# A helical minibinder against the UPF0102 protein QJU93_02380

The binder covered a mixed surface on QJU93_02380, a UPF0102 protein from Pasteurellaceae: a helix presenting aromatic, aliphatic and basic side chains, a strand with accessible backbone, and loops bearing leucines and aspartates.

Target sequence: MRKQGTVFEDKARIFLEENGLELVATNQTFKCGELDLVMKQGSTTVFVEVRQRKNANFGSAVESIGYTKQKKWLAAANLWLAQQGLSLDNADCRFDVVAFEGQNDPIWIQNFLD

Starting binder sequence: GWTPREQEIYAQLLEDIGVIKTIFERFVKKAKRHHREGKISRAEMERQIREAAEKFERKVAGVKAEFVEKMLAEQ

The binder's first helix made most of the contacts, supported by its second. All structures and binding effects described here were computed, not observed. Each trial was compared with the template, the best design up to that point.

## The target helix and the Asp89 loop

In trial 1, the binder with V19W/K29H was a far weaker predicted hit than the template. Binder Val19 had rested against target Tyr67 and Lys71, while binder Lys29 paired with target Asp89. The variant could not be placed reliably. Crowding by tryptophan or loss of the charge pair may have been responsible.

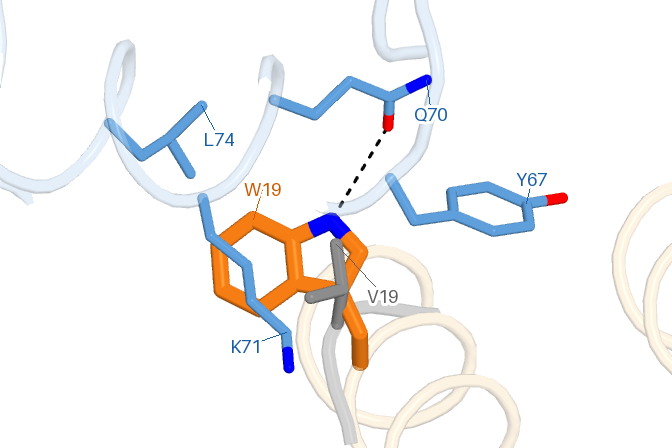
V19W is shown with target Tyr67, Gln70, Lys71 and Leu74, with the old side chain gray, the new one orange and target residues blue. These views use one predicted model apiece and draw its polar contacts as dashes; the text goes by what most predictions agree on, which may be fewer bonds.

Trial 2 introduced Q12E/H35E, and predicted binding was essentially unchanged. Binder Gln12 had only grazed target Thr68, and neither His35 nor the new glutamates made a lasting contact, which probably explained the tolerance.

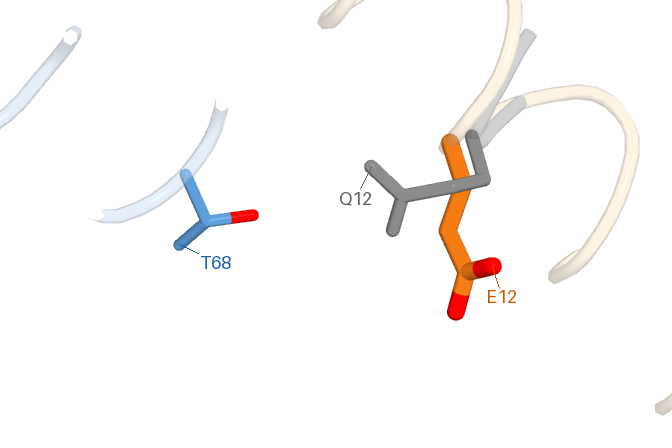
Q12E is shown beside target Thr68.

Modelled binding under K29V/K59L, in trial 3, was severely impaired. The binder gave up the Lys29 salt bridge to target Asp89, along with Lys59, which had brushed target Tyr67. No dependable pose emerged. The salt bridge seemed the likelier loss to matter, though neither change was tested alone.

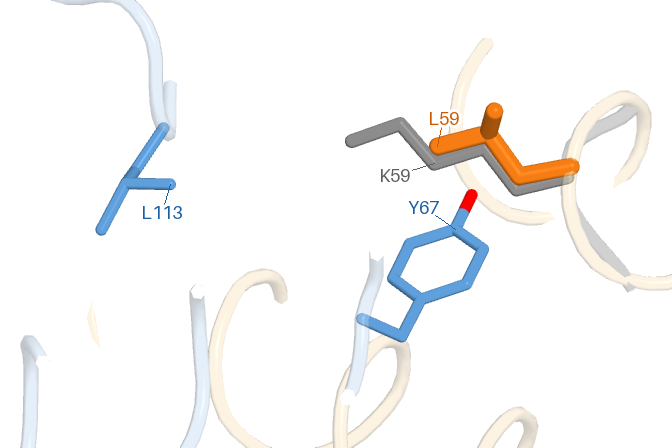
K59L is laid onto the earlier design's pose, with target Tyr67 and Leu113.

## The hydrophobic patch and the strand beside it

The binder with I23V/R33I, in trial 4, was a comparable hit to the template in the prediction. Binder Ile23 had touched target Leu74 and Leu113, whereas the shorter valine reached only Leu113. Replacing binder Arg33 removed hydrogen bonds to the backbone of target Asp89 and Ala91. The contacts did not explain why these losses cost so little.

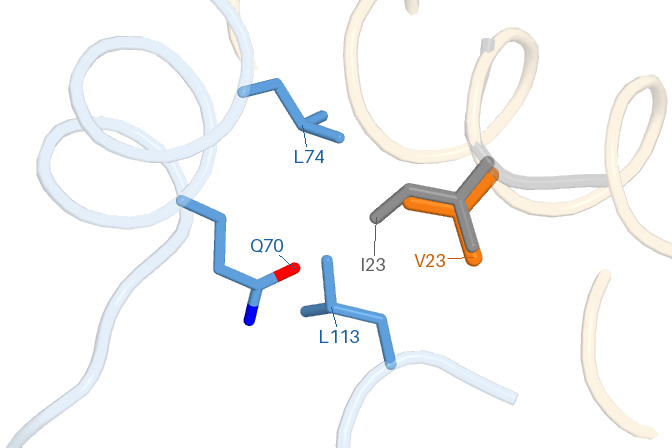
I23V is shown with target Gln70, Leu74 and Leu113.

Trial 5 made the single change K30A, and the computed outcome was a steep decline. Binder Lys30 had hydrogen-bonded to the backbone of target Cys93 and formed a salt bridge with target Asp114. Alanine could do neither, and the binding mode became uncertain, suggesting that this lysine anchored the helix.

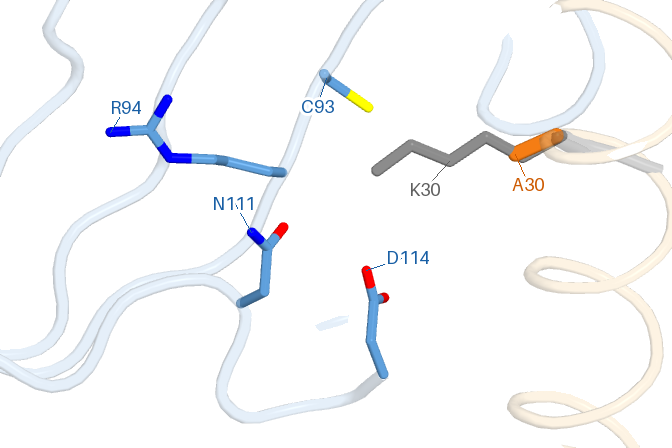
K30A is laid onto the earlier design's pose, with target Cys93, Arg94, Asn111 and Asp114.

Under V19I/K55S, in trial 6, predicted binding was greatly impaired. Isoleucine added bulk where binder Val19 had met target Tyr67 and Lys71, and serine was probably too short to keep binder Lys55's hydrogen bond to the target's Asp114 backbone. No reliable complex resulted, and either change could have been the cause.

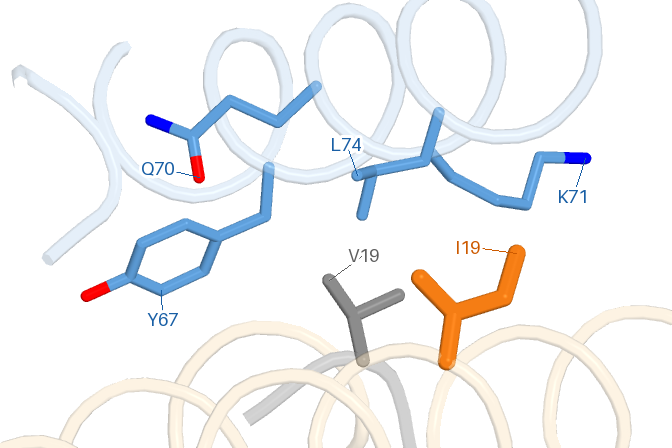
V19I is shown with target Tyr67, Gln70, Lys71 and Leu74.

In trial 7, the binder with R26L was a stronger predicted hit than the template. Binder Arg26 had engaged the target through a hydrogen bond to the Cys93 backbone, packing against Phe95 and a salt bridge with Asp114. Leucine instead settled against target Leu88. Perhaps this nonpolar contact cost less desolvation, or relieved competition with binder Lys30 for the same partners. This variant replaced the starting design as the template.

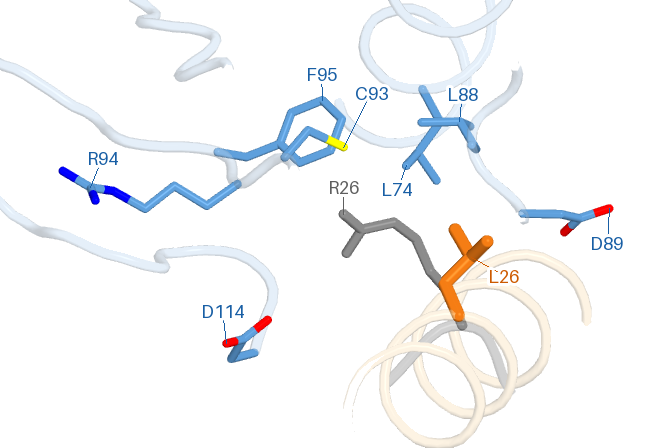
R26L is shown with target Leu74, Leu88, Asp89, Cys93, Arg94, Phe95 and Asp114.

Trial 8 brought in I23W/K30S, and modelled binding declined sharply. A bulky indole replaced binder Ile23, which had lain against target Leu74 and Leu113, and the lysine that bonded to target Cys93 was gone. The pose was unresolved. Given K30A, losing the lysine may have sufficed, so tryptophan could not be judged separately.

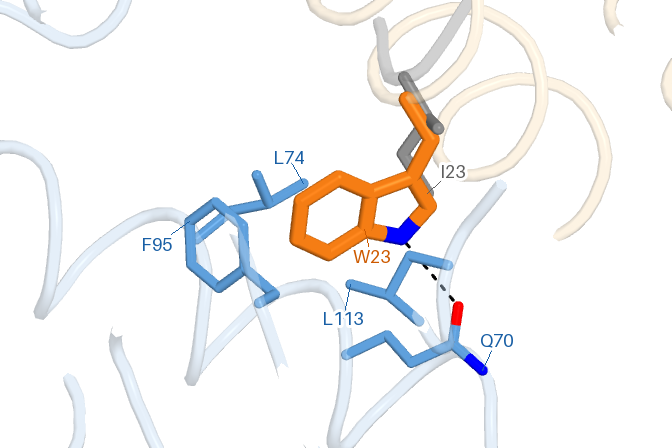
I23W is shown with target Gln70, Leu74, Phe95 and Leu113.

## Around the target's C-terminus

Predicted binding under I23Y/F27R, in trial 9, was improved. Binder Tyr23 kept the contacts with target Leu74 and Leu113, reached Phe95 and Asp114, and hydrogen-bonded to the latter. Binder Phe27 had merely leaned on Asp114, whereas arginine offered that acid a salt bridge. Binder Val19, Arg33 and Lys55 also gained packing against target Gln70, Asn90 and Asp114, respectively. Both changes entered the template.

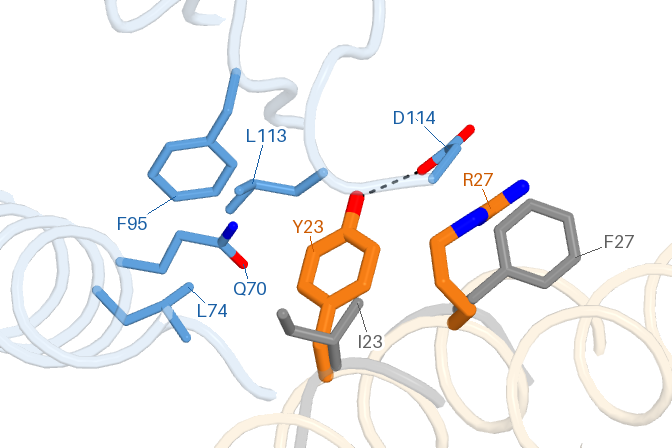
I23Y/F27R is shown with target Gln70, Leu74, Phe95, Leu113 and Asp114.

Trial 10 made the reversion Y23I, with no appreciable effect on computed binding. Isoleucine touched only target Leu74 and Leu113. Binder Arg27 lost its salt bridge and some packing elsewhere disappeared, while binder Lys55 regained its bond to the target's Asp114 backbone. Tyrosine thus looked dispensable, pointing to F27R as the likelier source of the preceding gain, though not necessarily through the salt bridge. The template kept Tyr23.

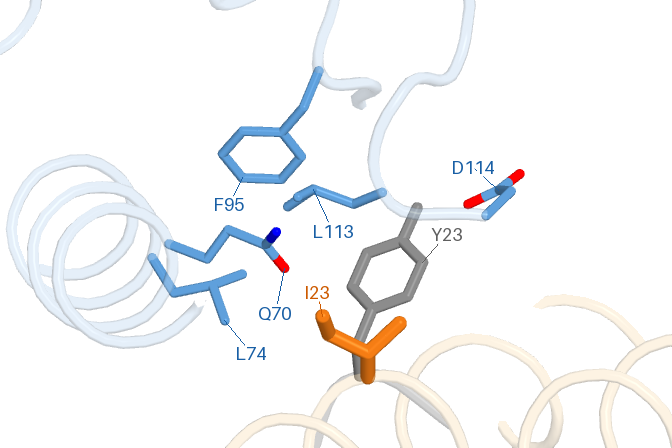
Y23I is shown with target Gln70, Leu74, Phe95, Leu113 and Asp114.

The binder with Y23I/L72A, in trial 11, was predicted to be a stronger hit than the template. Binder Ile23 again kept just target Leu74 and Leu113, and binder Lys55 again recovered its backbone bond. Since Y23I alone had been neutral, the gain appeared to come from L72A in the second helix. Neither residue at that position steadily touched the target, so the contacts left the benefit unexplained. Both changes were carried forward.

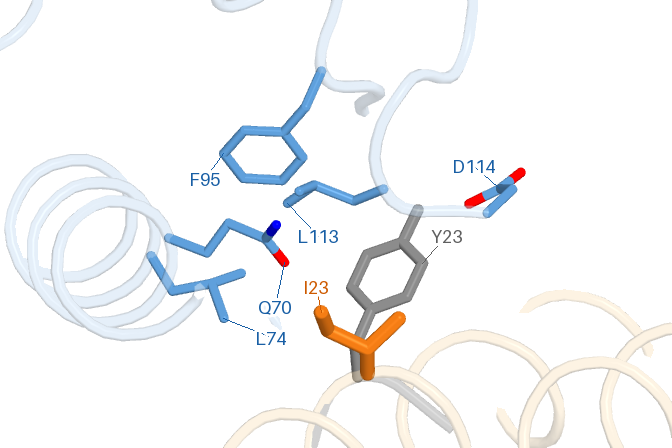
Y23I, from Y23I/L72A, is shown with target Gln70, Leu74, Phe95, Leu113 and Asp114.

## Lys71, Tyr67 and the target's exposed backbone

Trial 12 introduced E15D, and expected binding stayed about level. Binder Glu15 had both lain against target Lys71 and paired with its charge. The shorter aspartate kept only the salt bridge, so the packing apparently added little.

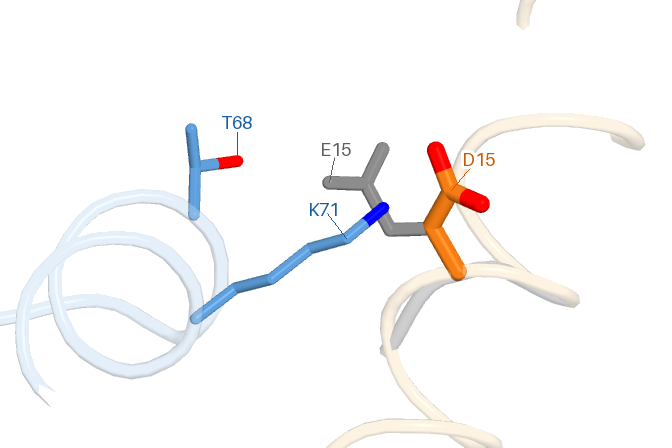
E15D is shown with target Thr68 and Lys71.

Under I23V/K30Y, in trial 13, modelled binding was impaired. Binder Val23 fell short of target Leu74. Binder Tyr30 rested on target Cys93 but hydrogen-bonded to the Leu88 backbone instead, and the bond to the target's Asp114 backbone passed from binder Lys55 to Lys59. Because valine had been tolerated in trial 4, suspicion fell mainly on K30Y.

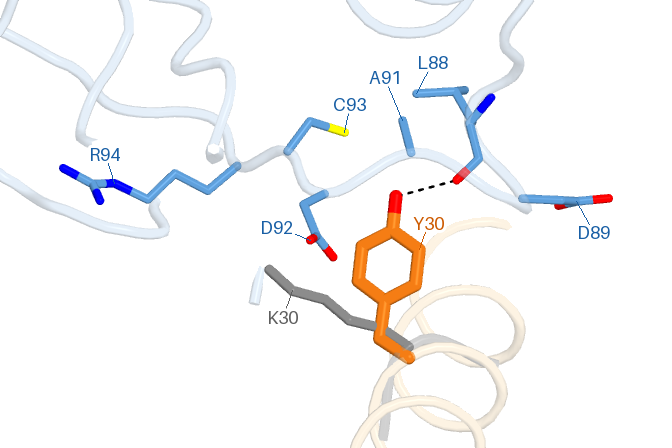
K30Y is shown with target Leu88, Asp89, Ala91, Asp92, Cys93 and Arg94.

In trial 14, the binder with I20M/K29M was a weaker predicted hit than the template. Binder Met20 met target Tyr67, as isoleucine had. Binder Met29 stayed against target Asp89 but could not pair with its charge, and binder Lys59 lost a hydrogen bond to the target's Leu113 backbone. These polar losses may have contributed, as may methionine's flexibility at position 20.

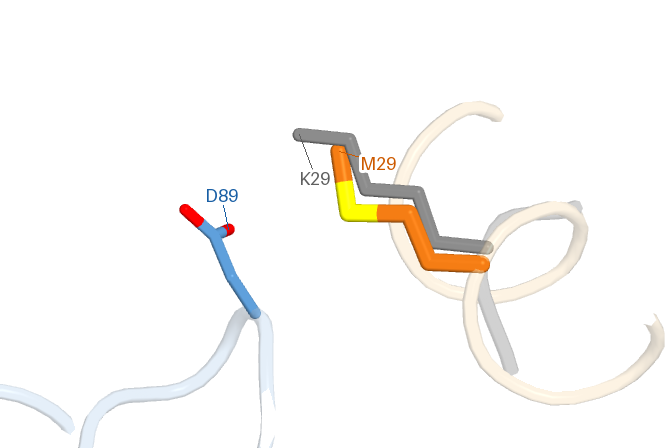
K29M is shown beside target Asp89.

Trial 15 made the change E15T, and predicted binding was about the same. Threonine only skimmed target Lys71, giving up both the packing and the salt bridge of binder Glu15. That ion pair seemed to contribute little, as is common where water competes for the charges.

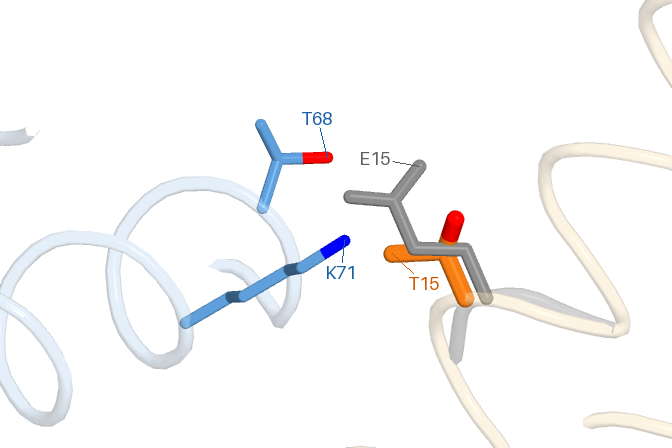
E15T is shown with target Thr68 and Lys71.

Computed binding under I20H/K59I, in trial 16, was heavily impaired. Binder His20 still met target Tyr67, but with a more polar group than isoleucine. Binder Ile59 only grazed Tyr67 and could not keep lysine's bond to the target's Leu113 backbone. Binder Lys30 also lost its bond to target Cys93, and binder Arg33 its packing against target Asn90, suggesting a disturbance that spread along the interface.

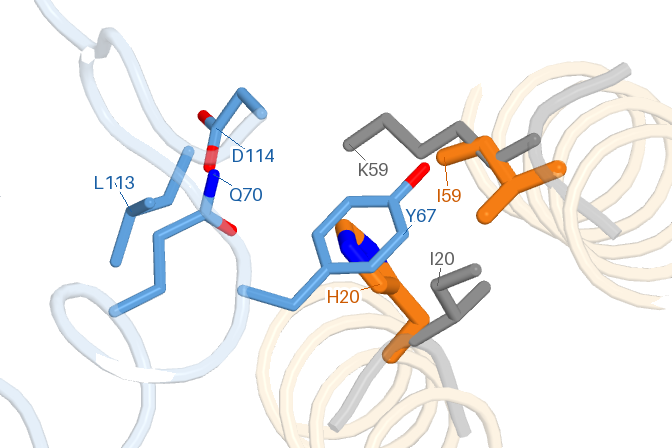
I20H/K59I is shown with target Tyr67, Gln70, Leu113 and Asp114.

## The interface as a whole

The best design was the template from trial 11. It differed from the start by R26L/F27R/L72A and was predicted to bind far better, with a confidently modelled interface.

Final binder sequence: GWTPREQEIYAQLLEDIGVIKTIFELRVKKAKRHHREGKISRAEMERQIREAAEKFERKVAGVKAEFVEKMAAEQ

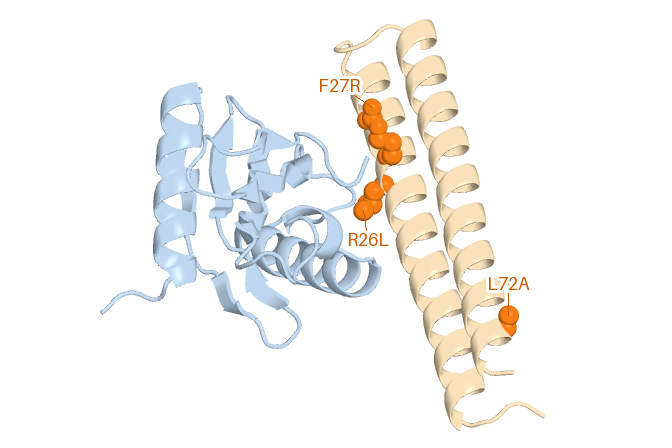
The final complex is shown with the target pale blue, the binder pale orange and the side chains that differ from the start as orange spheres.

The predictions favored a row of aliphatic binder residues: Val19 and Ile20 on target Tyr67, Ile23 on Leu74 and Leu113, and Leu26 on Leu88. Tyrosine also served at position 23. Around this row they favored basic side chains, most clearly Lys30, which reached the target's Cys93 backbone. Support for binder Arg27 and Lys55 near target Asp114, Lys29 at Asp89 and Lys59 at Leu113 was less direct, coming from paired changes. Away from the interface, alanine was preferred to leucine at position 72.

Binder positions 12, 15, 33 and 35 tolerated the substitutions tried. The predictions argued against replacing Lys30 and, more tentatively, against enlarging Val19, exchanging Ile20 or removing the other interface lysines.